How do you cover a greasy patch of protein that is ringed with positive charge? This helical site on serine acetyltransferase mixes leucines, isoleucines and aromatic rings with lysines and arginines, so a binder has to bury the first group without leaving the second short of water or polar partners. Ours is a 72-residue minibinder with three helices. Every structure and binding outcome here is predicted from a modeled complex, not measured.

Target sequence: MNLNTLIEHWQSEVSNKKKRGSRTGLISNILKRIRKNNTLRYLFMFRLAQYFYSGNSFARCYAKRLERKLNLKYGVDISIDAQIGPGFRIGHLPGVVITGSVKIGRNFFIRQNTTIGIKTLGLDSYDLVIGDNVSIGANSCIIADTLNIGDNVTIGAMSFVNKDIPSGTTFYNPR

Starting binder: DDLSESIRKAAKAAAALAKEMKKLFDSDDDDDDDDDEIDRIVKRLSRELTARGLDKKDRDGAVLFFIAALDA

Predicted starting complex, target first:
Amino acid sequence: MNLNTLIEHWQSEVSNKKKRGSRTGLISNILKRIRKNNTLRYLFMFRLAQYFYSGNSFARCYAKRLERKLNLKYGVDISIDAQIGPGFRIGHLPGVVITGSVKIGRNFFIRQNTTIGIKTLGLDSYDLVIGDNVSIGANSCIIADTLNIGDNVTIGAMSFVNKDIPSGTTFYNPR
Amino acid sequence: DDLSESIRKAAKAAAALAKEMKKLFDSDDDDDDDDDEIDRIVKRLSRELTARGLDKKDRDGAVLFFIAALDA
């Protein structure tokens, strides 16, 4: 991740959706918003940690310490290794868990107490892929070593997902 | 040398401004005067970095250091 990519994430995830012409103006807007909103503050710092994690060994060390402090402070367990496209949104922070083994597209939305995790520890590789414009309701679990969730998928609250979901699906628990 | 001293002075100024910003973040005060103070602090940081003749890369680094210092 380079600095331009970090700024694009901040603009789409933390600012009030209007592009600012100057970097100074963007930073001011972001600081005002994250002072007032803990979820935006987490997202701002999460992307900063990912940026440092792509740097030299000192920056990577700082990124891992920041990851740990953020997870403890906000009650989450979200890996900075997770590949999450621009427009990442979190409804409520407590109990969100996201494995570093996942690749997620643009405009991903996740709610509280929801896990995206691997099934089997210690495998050589995982193939956990989630498309664009996916939302996951509260108290849900996506647990697999290999999984493809397509684009434009809505997963309702209290769902358990361990199998592929085609693009355009609305997945709800049976009643 | 003069560039190293400029970078060191810029980092010191950024750290001092980060402390001022952190006071706003730790305050329970939520009025619009705090938004104006945030604007002033960010403008002062921009002026400090520009006045020391840092190139774009070093200015961006100092801004990131300022942001990281807010976490401390």
């Amino acid at each position: 991740m380079n600095l331009n990519t970090l700024i694009e994430h901040w603009q789409s995830e933390v600012s009030n959706k209007k592009k600012r012409g100057s970097r100074t103006g963007l930073i001011s807007n972001i600081l005002k918003r994250i002072r007032k909103n803990n979820t935006l503050r987490y997202l701002f710092m999460f992307r900063l940690a990912q940026y440092f994690y792509s740097g030299n060994s000192f920056a990577r060390c700082y990124a891992k310490r920041l990851e740990r402090k953020l997870n403890l402070k906000y009650g989450v367990d979200i890996s900075i290794d997770a590949q999450i496209g621009p427009g990442f949104r979190i409804g409520h922070l407590p109990g969100v868990v996201i494995t570093g083994s996942v690749k997620i597209g643009r405009n991903f939305f996740i709610r509280q107490n929801t896990t995206i995790g691997i099934k089997t520890l210690g495998l050589d590789s995982y193939d956990l892929v989630i498309g664009d414009n996916v939302s996951i309701g509260a108290n849900s679990c996506i647990i697999a070593d290999t999984l493809n969730i397509g684009d434009n998928v809505t997963i309702g609250a209290m769902s358990f997902v361990n199998k592929d979901i085609p693009s355009g699906t609305t997945f709800y628990n049976p009643r | 040398d003069d560039l190293s001293e400029s970078i060191r002075k810029a980092a010191k100024a950024a750290a001092a401004l980060a402390k001022e910003m952190k006071k706003l973040f730790d305050s329970d005060d939520d009025d619009d005067d705090d938004d104006d103070e945030i604007d002033r602090i960010v403008k002062r940081l921009s002026r400090e970095l520009t006045a020391r003749g840092l190139d774009k890369k070093d200015r961006d680094g100092a801004v990131l250091f300022f942001i990281a210092a807010l976490d401390a």

The first candidate pairs Phe25→Ser in helix 1 with Lys56→His in helix 3, and the prediction is far poorer binding than the start, with no reliable pose. Phe25 had rested against the target's Leu31, Ile34 and Arg35, while Lys56 sat near the like-charged target Arg23. Trading a large ring for a small hydroxyl is the likelier cause, though the mutations aren't separated.

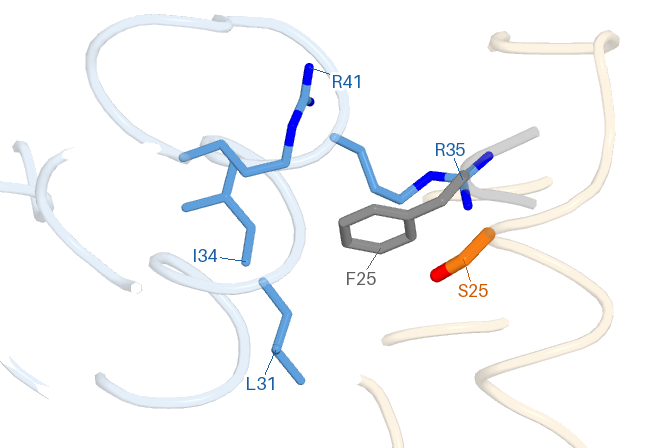
Phe25→Ser, with the old side chain in gray, the new one in orange, and target Leu31, Ile34, Arg35 and Arg41 in blue. Here and below, any dashes link polar atoms that lie close in one sampled model; a bond that most other predictions lack is treated as absent in the text.

With Lys56→Arg, the modeled binder grips the target about as well as the start does. The position still holds a positive charge near target Arg23. Elsewhere, binder Leu64 picks up target Leu3 and binder Ala68 leaves target Tyr62. Lysine stays.

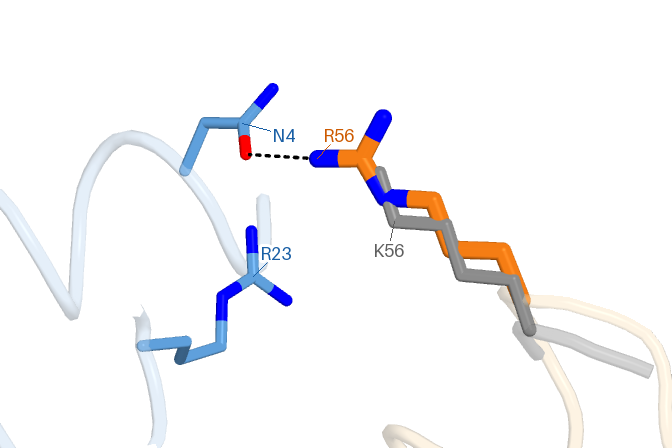
Lys56→Arg beside target Asn4 and Arg23.

With Met21→Ile and Arg52→Leu, the binder is expected to bind more tightly, and this becomes the best design so far. Ile21 in helix 1 meets target Leu31 as methionine did, and binder Phe66 now joins it, although binder Leu24 loses a backbone hydrogen bond to target Arg35. Position 52 in helix 2 has no lasting target contact either way. The stiffer isoleucine may organize the packing around Leu31, but the credit belongs to the pair.

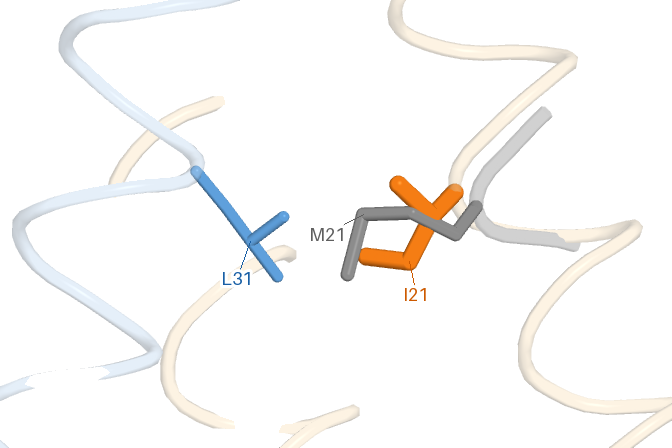
Met21→Ile next to target Leu31.

Basically, Asp39→Ser with Ile67→Val pushes predicted binding sharply downward, leaving no dependable pose. In the best design so far, Asp39 on helix 2 hydrogen-bonds to target Ser28 and forms a salt bridge with target Lys32, while Ile67 on helix 3 leans on target Trp10 and Phe44. Serine removes the charge and valine trims the hydrophobic bulk, and either could matter.

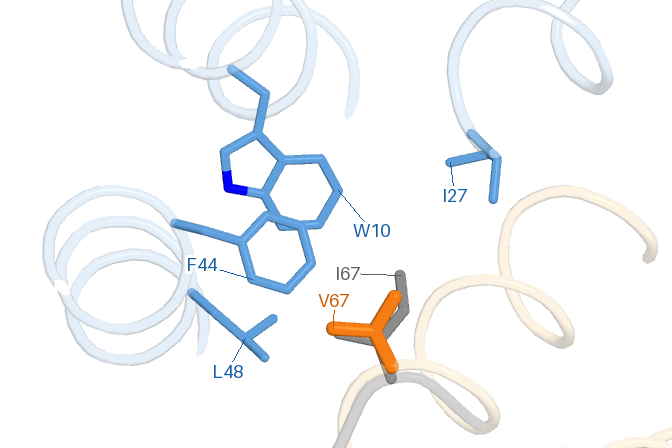
Ile67→Val among target Trp10, Ile27, Phe44 and Leu48.

Next are Ile38→Val and Asp39→Glu, together predicted to be far looser than the best design so far. The model cannot place this binder with confidence. Shortening Ile38 may weaken helix 2's packing against target Leu31 and Lys32, and lengthening its acidic neighbor may misalign the salt bridge.

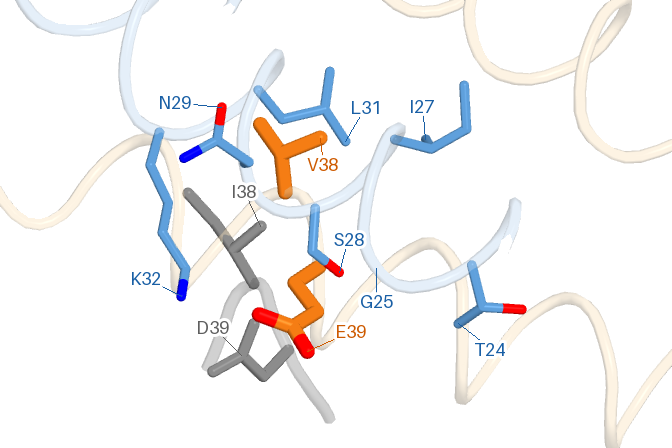
Ile38→Val and Asp39→Glu laid onto the earlier design's pose, near target Ser28, Leu31 and Lys32.

Modeling Asp71→Glu, in the binder's tail, suggests far poorer binding. Aspartate touched target Met45 and held target Lys69 through a salt bridge and a backbone hydrogen bond. Glutamate lies against target Met45 and Leu66 but loses both links to the lysine. The charge is the same, so the extra carbon probably puts it in a less useful place.

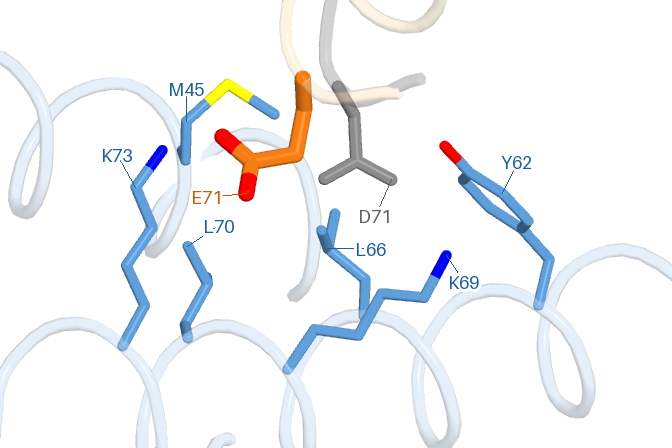
Asp71→Glu with target Met45, Leu66 and Lys69.

With Asp39→Ala and Phe66→Leu, the binder is predicted to grip far worse, and no trustworthy pose emerges. Alanine cannot make the polar links to target Ser28 and Lys32, and leucine on helix 3 offers target Leu31 less surface than the ring did. The blame can't be divided between them.

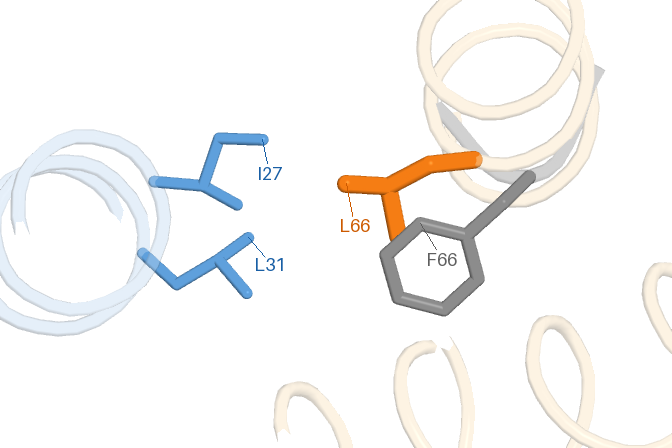
Phe66→Leu beside target Ile27 and Leu31.

With Asp39→Glu alone, the binder is expected to bind far less tightly, again without a settled pose. This mutation is therefore damaging even with Ile38 intact. Negative charge apparently isn't enough here: engaging target Ser28 and Lys32 together seems to take aspartate's shorter reach.

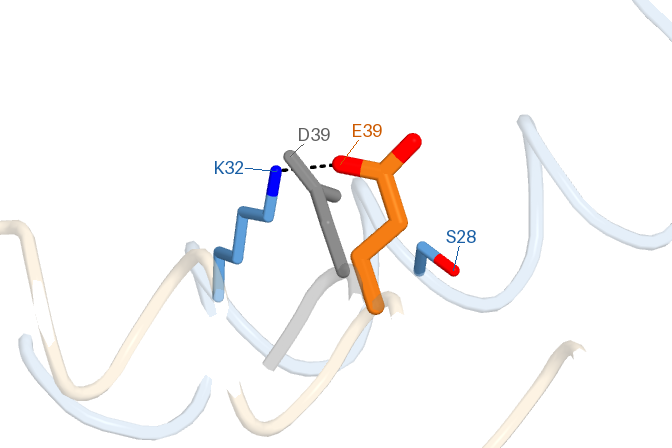
Asp39→Glu facing target Ser28 and Lys32.

Leu24→Ile in helix 1 pushes computed binding upward and is carried forward. Leucine only grazed target Arg35, whereas isoleucine settles against it. Nearby, binder Asp29 gains a backbone hydrogen bond to that arginine, and binder Asp30 forms salt bridges with it and target Lys36. Moving the side chain's branch point may help seat this whole acidic stretch.

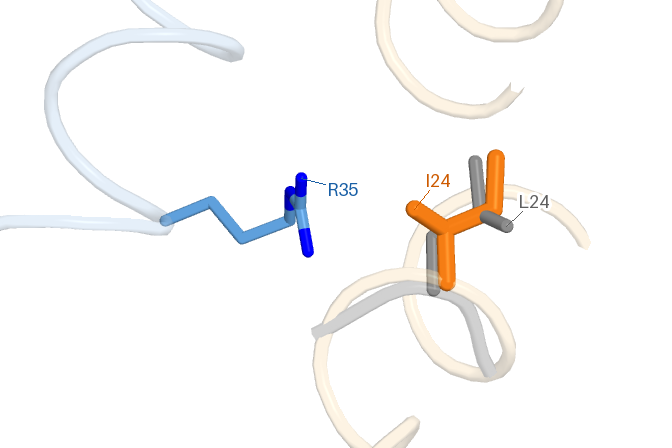
Leu24→Ile next to target Arg35.

Then comes Asp29→Met, probably indistinguishable from the best design so far in predicted binding. This loop residue hydrogen-bonds to target Arg35 through the backbone, and methionine keeps that bond, which may explain why losing the charge matters so little. Aspartate stays.

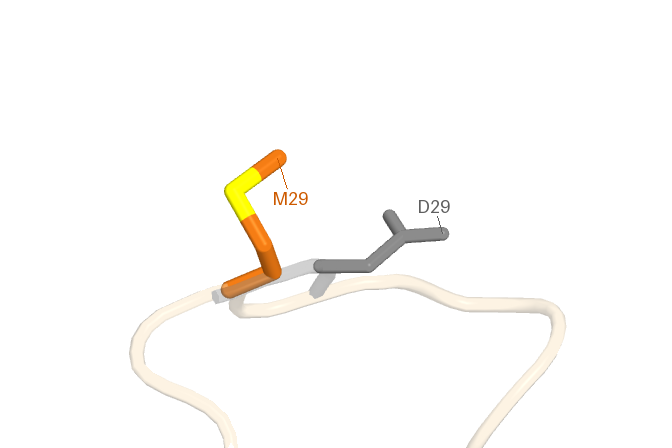
Asp29→Met, with no target residue close enough to be drawn.

Modeling Asp71→Glu on the updated binder suggests poorer binding. This time glutamate makes a backbone hydrogen bond to target Lys69 and touches target Met45 and Leu66, but aspartate's salt bridge to the lysine is gone again. That recurring loss looks like the cost of the longer side chain.

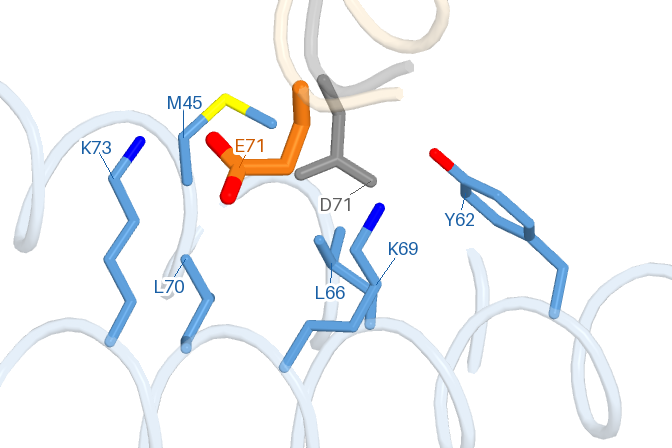
Asp71→Glu near target Met45, Leu66, Lys69 and Lys73.

With Phe25→Asp and Leu70→Ile, the modeled binder grips far worse and has no convincing pose. Phe25 had been nestled among target Leu31, Ile34, Arg35 and Arg41, while Leu70 in helix 3 merely brushed target Leu31. That makes the lost ring the stronger suspect. Even with arginines nearby, an aspartate would probably pay to shed water against this hydrophobic surface.

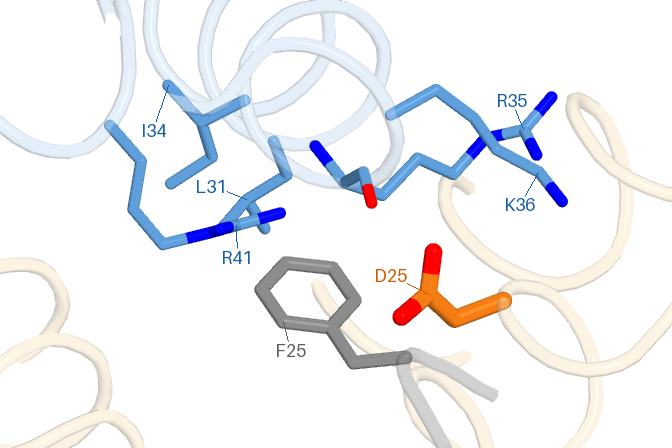
Phe25→Asp among target Leu31, Ile34, Arg35 and Arg41.

With Asp34→Ala in helix 2, the binder is expected to bind more tightly, giving a new best design so far. Alanine gives up a salt bridge to target Arg35 but still rests against it. Binder Asp31 now pairs with that arginine and touches target Lys36, while binder Asp30 loses its salt bridges and binder Ile24 its arginine contact. Perhaps this region had more acids than it could use, and alanine also favors a helix.

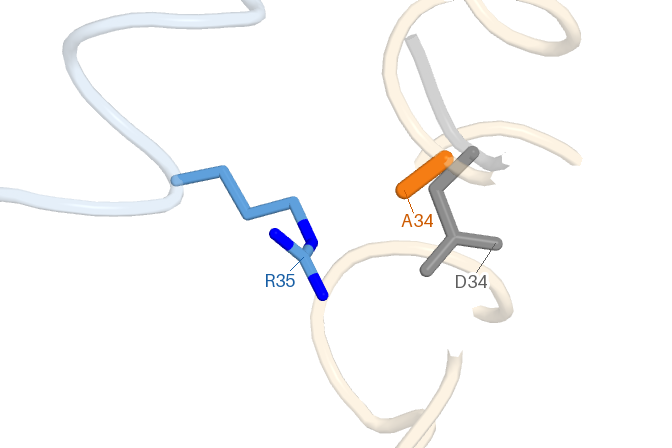
Asp34→Ala beside target Arg35.

Ile21→Leu pushes predicted binding steeply downward. Leucine still touches target Leu31, but binder Phe66 no longer does. That contact was also missing with methionine at position 21, so isoleucine's shape may help hold the ring against the target.

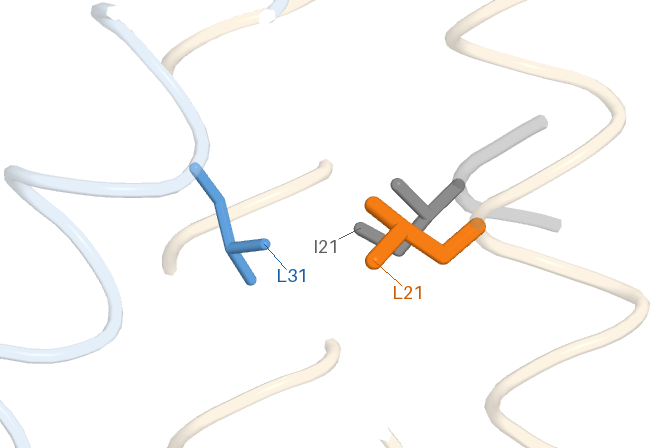
Ile21→Leu next to target Leu31.

Now take Lys56→Arg with Asp71→Glu, computed to be far looser than the best design so far. Arg56 remains near the positive target Arg23, Glu71 exchanges the salt bridge to target Lys69 for contact with target Met45, and binder Ile21 slips off target Leu31. Given how each mutation fared alone, glutamate is the likely cause.

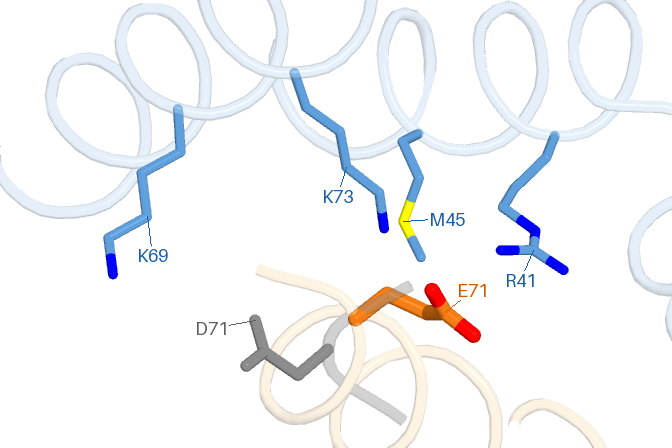
Asp71→Glu with target Arg41, Met45, Lys69 and Lys73.

Modeling Ile67→Leu with Ala72→Leu suggests better binding, and both are kept. Leu67 retains target Trp10 and Phe44 and also reaches target Ile27. At the binder's tip, where alanine had no stable contact, Leu72 lies against target Arg41, Phe44 and Met45 and makes backbone hydrogen bonds to target Lys73 and Tyr74. Both plausibly bury more hydrophobic surface, so neither gets sole credit.

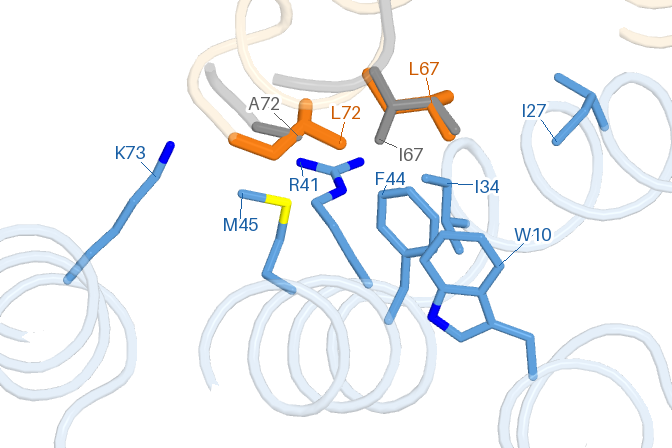
Ile67→Leu and Ala72→Leu with target Trp10, Ile27, Arg41, Phe44, Met45 and Lys73.

With Asp60→Glu in helix 3, the predicted grip is about the same. Either acid touches target Leu3 and forms a salt bridge with target Arg23, so this spot seems to tolerate extra length. Binder Lys56 is no longer close to that arginine, with no evident benefit. Aspartate is retained.

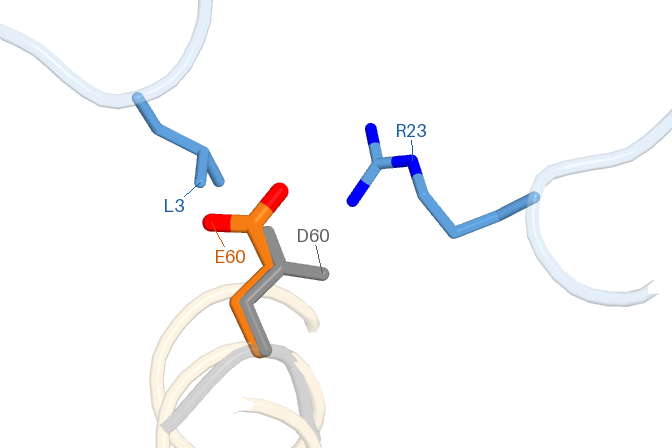
Asp60→Glu beside target Leu3 and Arg23.

With Phe25→Trp and Val63→Leu, the binder is expected to bind less tightly. Tryptophan keeps target Leu31, Ile34 and Arg35 but loses Arg41. Leu63 in helix 3 keeps target Ile27 and adds target Arg23. Either larger side chain may fit less neatly, and the contacts don't say which.

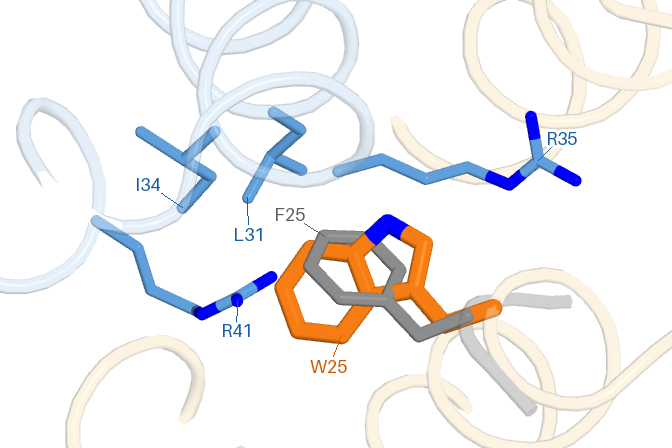
Phe25→Trp among target Leu31, Ile34, Arg35 and Arg41.

The overall best design carries Met21→Ile, Leu24→Ile, Asp34→Ala, Arg52→Leu, Ile67→Leu and Ala72→Leu. It is predicted to bind far better than the start, with a confidently modeled interface.

Final binder: DDLSESIRKAAKAAAALAKEIKKIFDSDDDDDDADDEIDRIVKRLSRELTALGLDKKDRDGAVLFFLAALDL

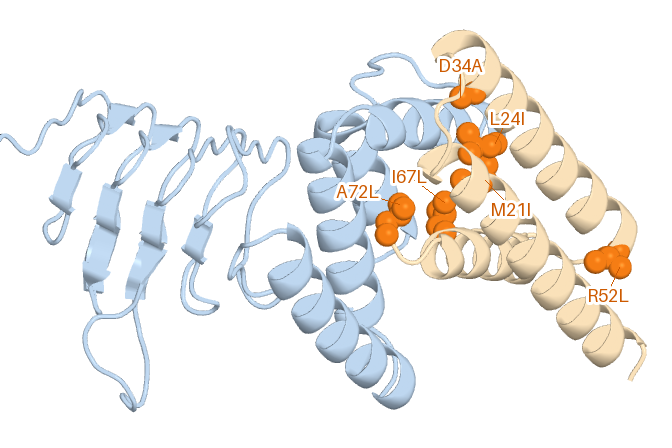
The final complex, with the target in pale blue, the binder in pale orange, and side chains that differ from the start as orange spheres.

So what does this target want? The predictions favor closely fitted hydrophobic cover around target Leu31, from binder Phe25, Ile38 and Phe66, with isoleucine at binder positions 21 and 24. They also favor leucines at 67 and 72, tested as a pair, spanning target Trp10, Ile27, Phe44 and Met45.

Around that core, they favor well-placed acids: binder Asp39 for target Ser28 and Lys32, Asp71 for target Lys69, and either acid at 60 for target Arg23. Binder Asp31 and Asp35 serve target Arg35 and Lys36, while position 34 does better as alanine. The predictions argue against glutamate at 39 or 71, against leucine at 21 and, on the evidence of paired mutations only, against replacing Phe25.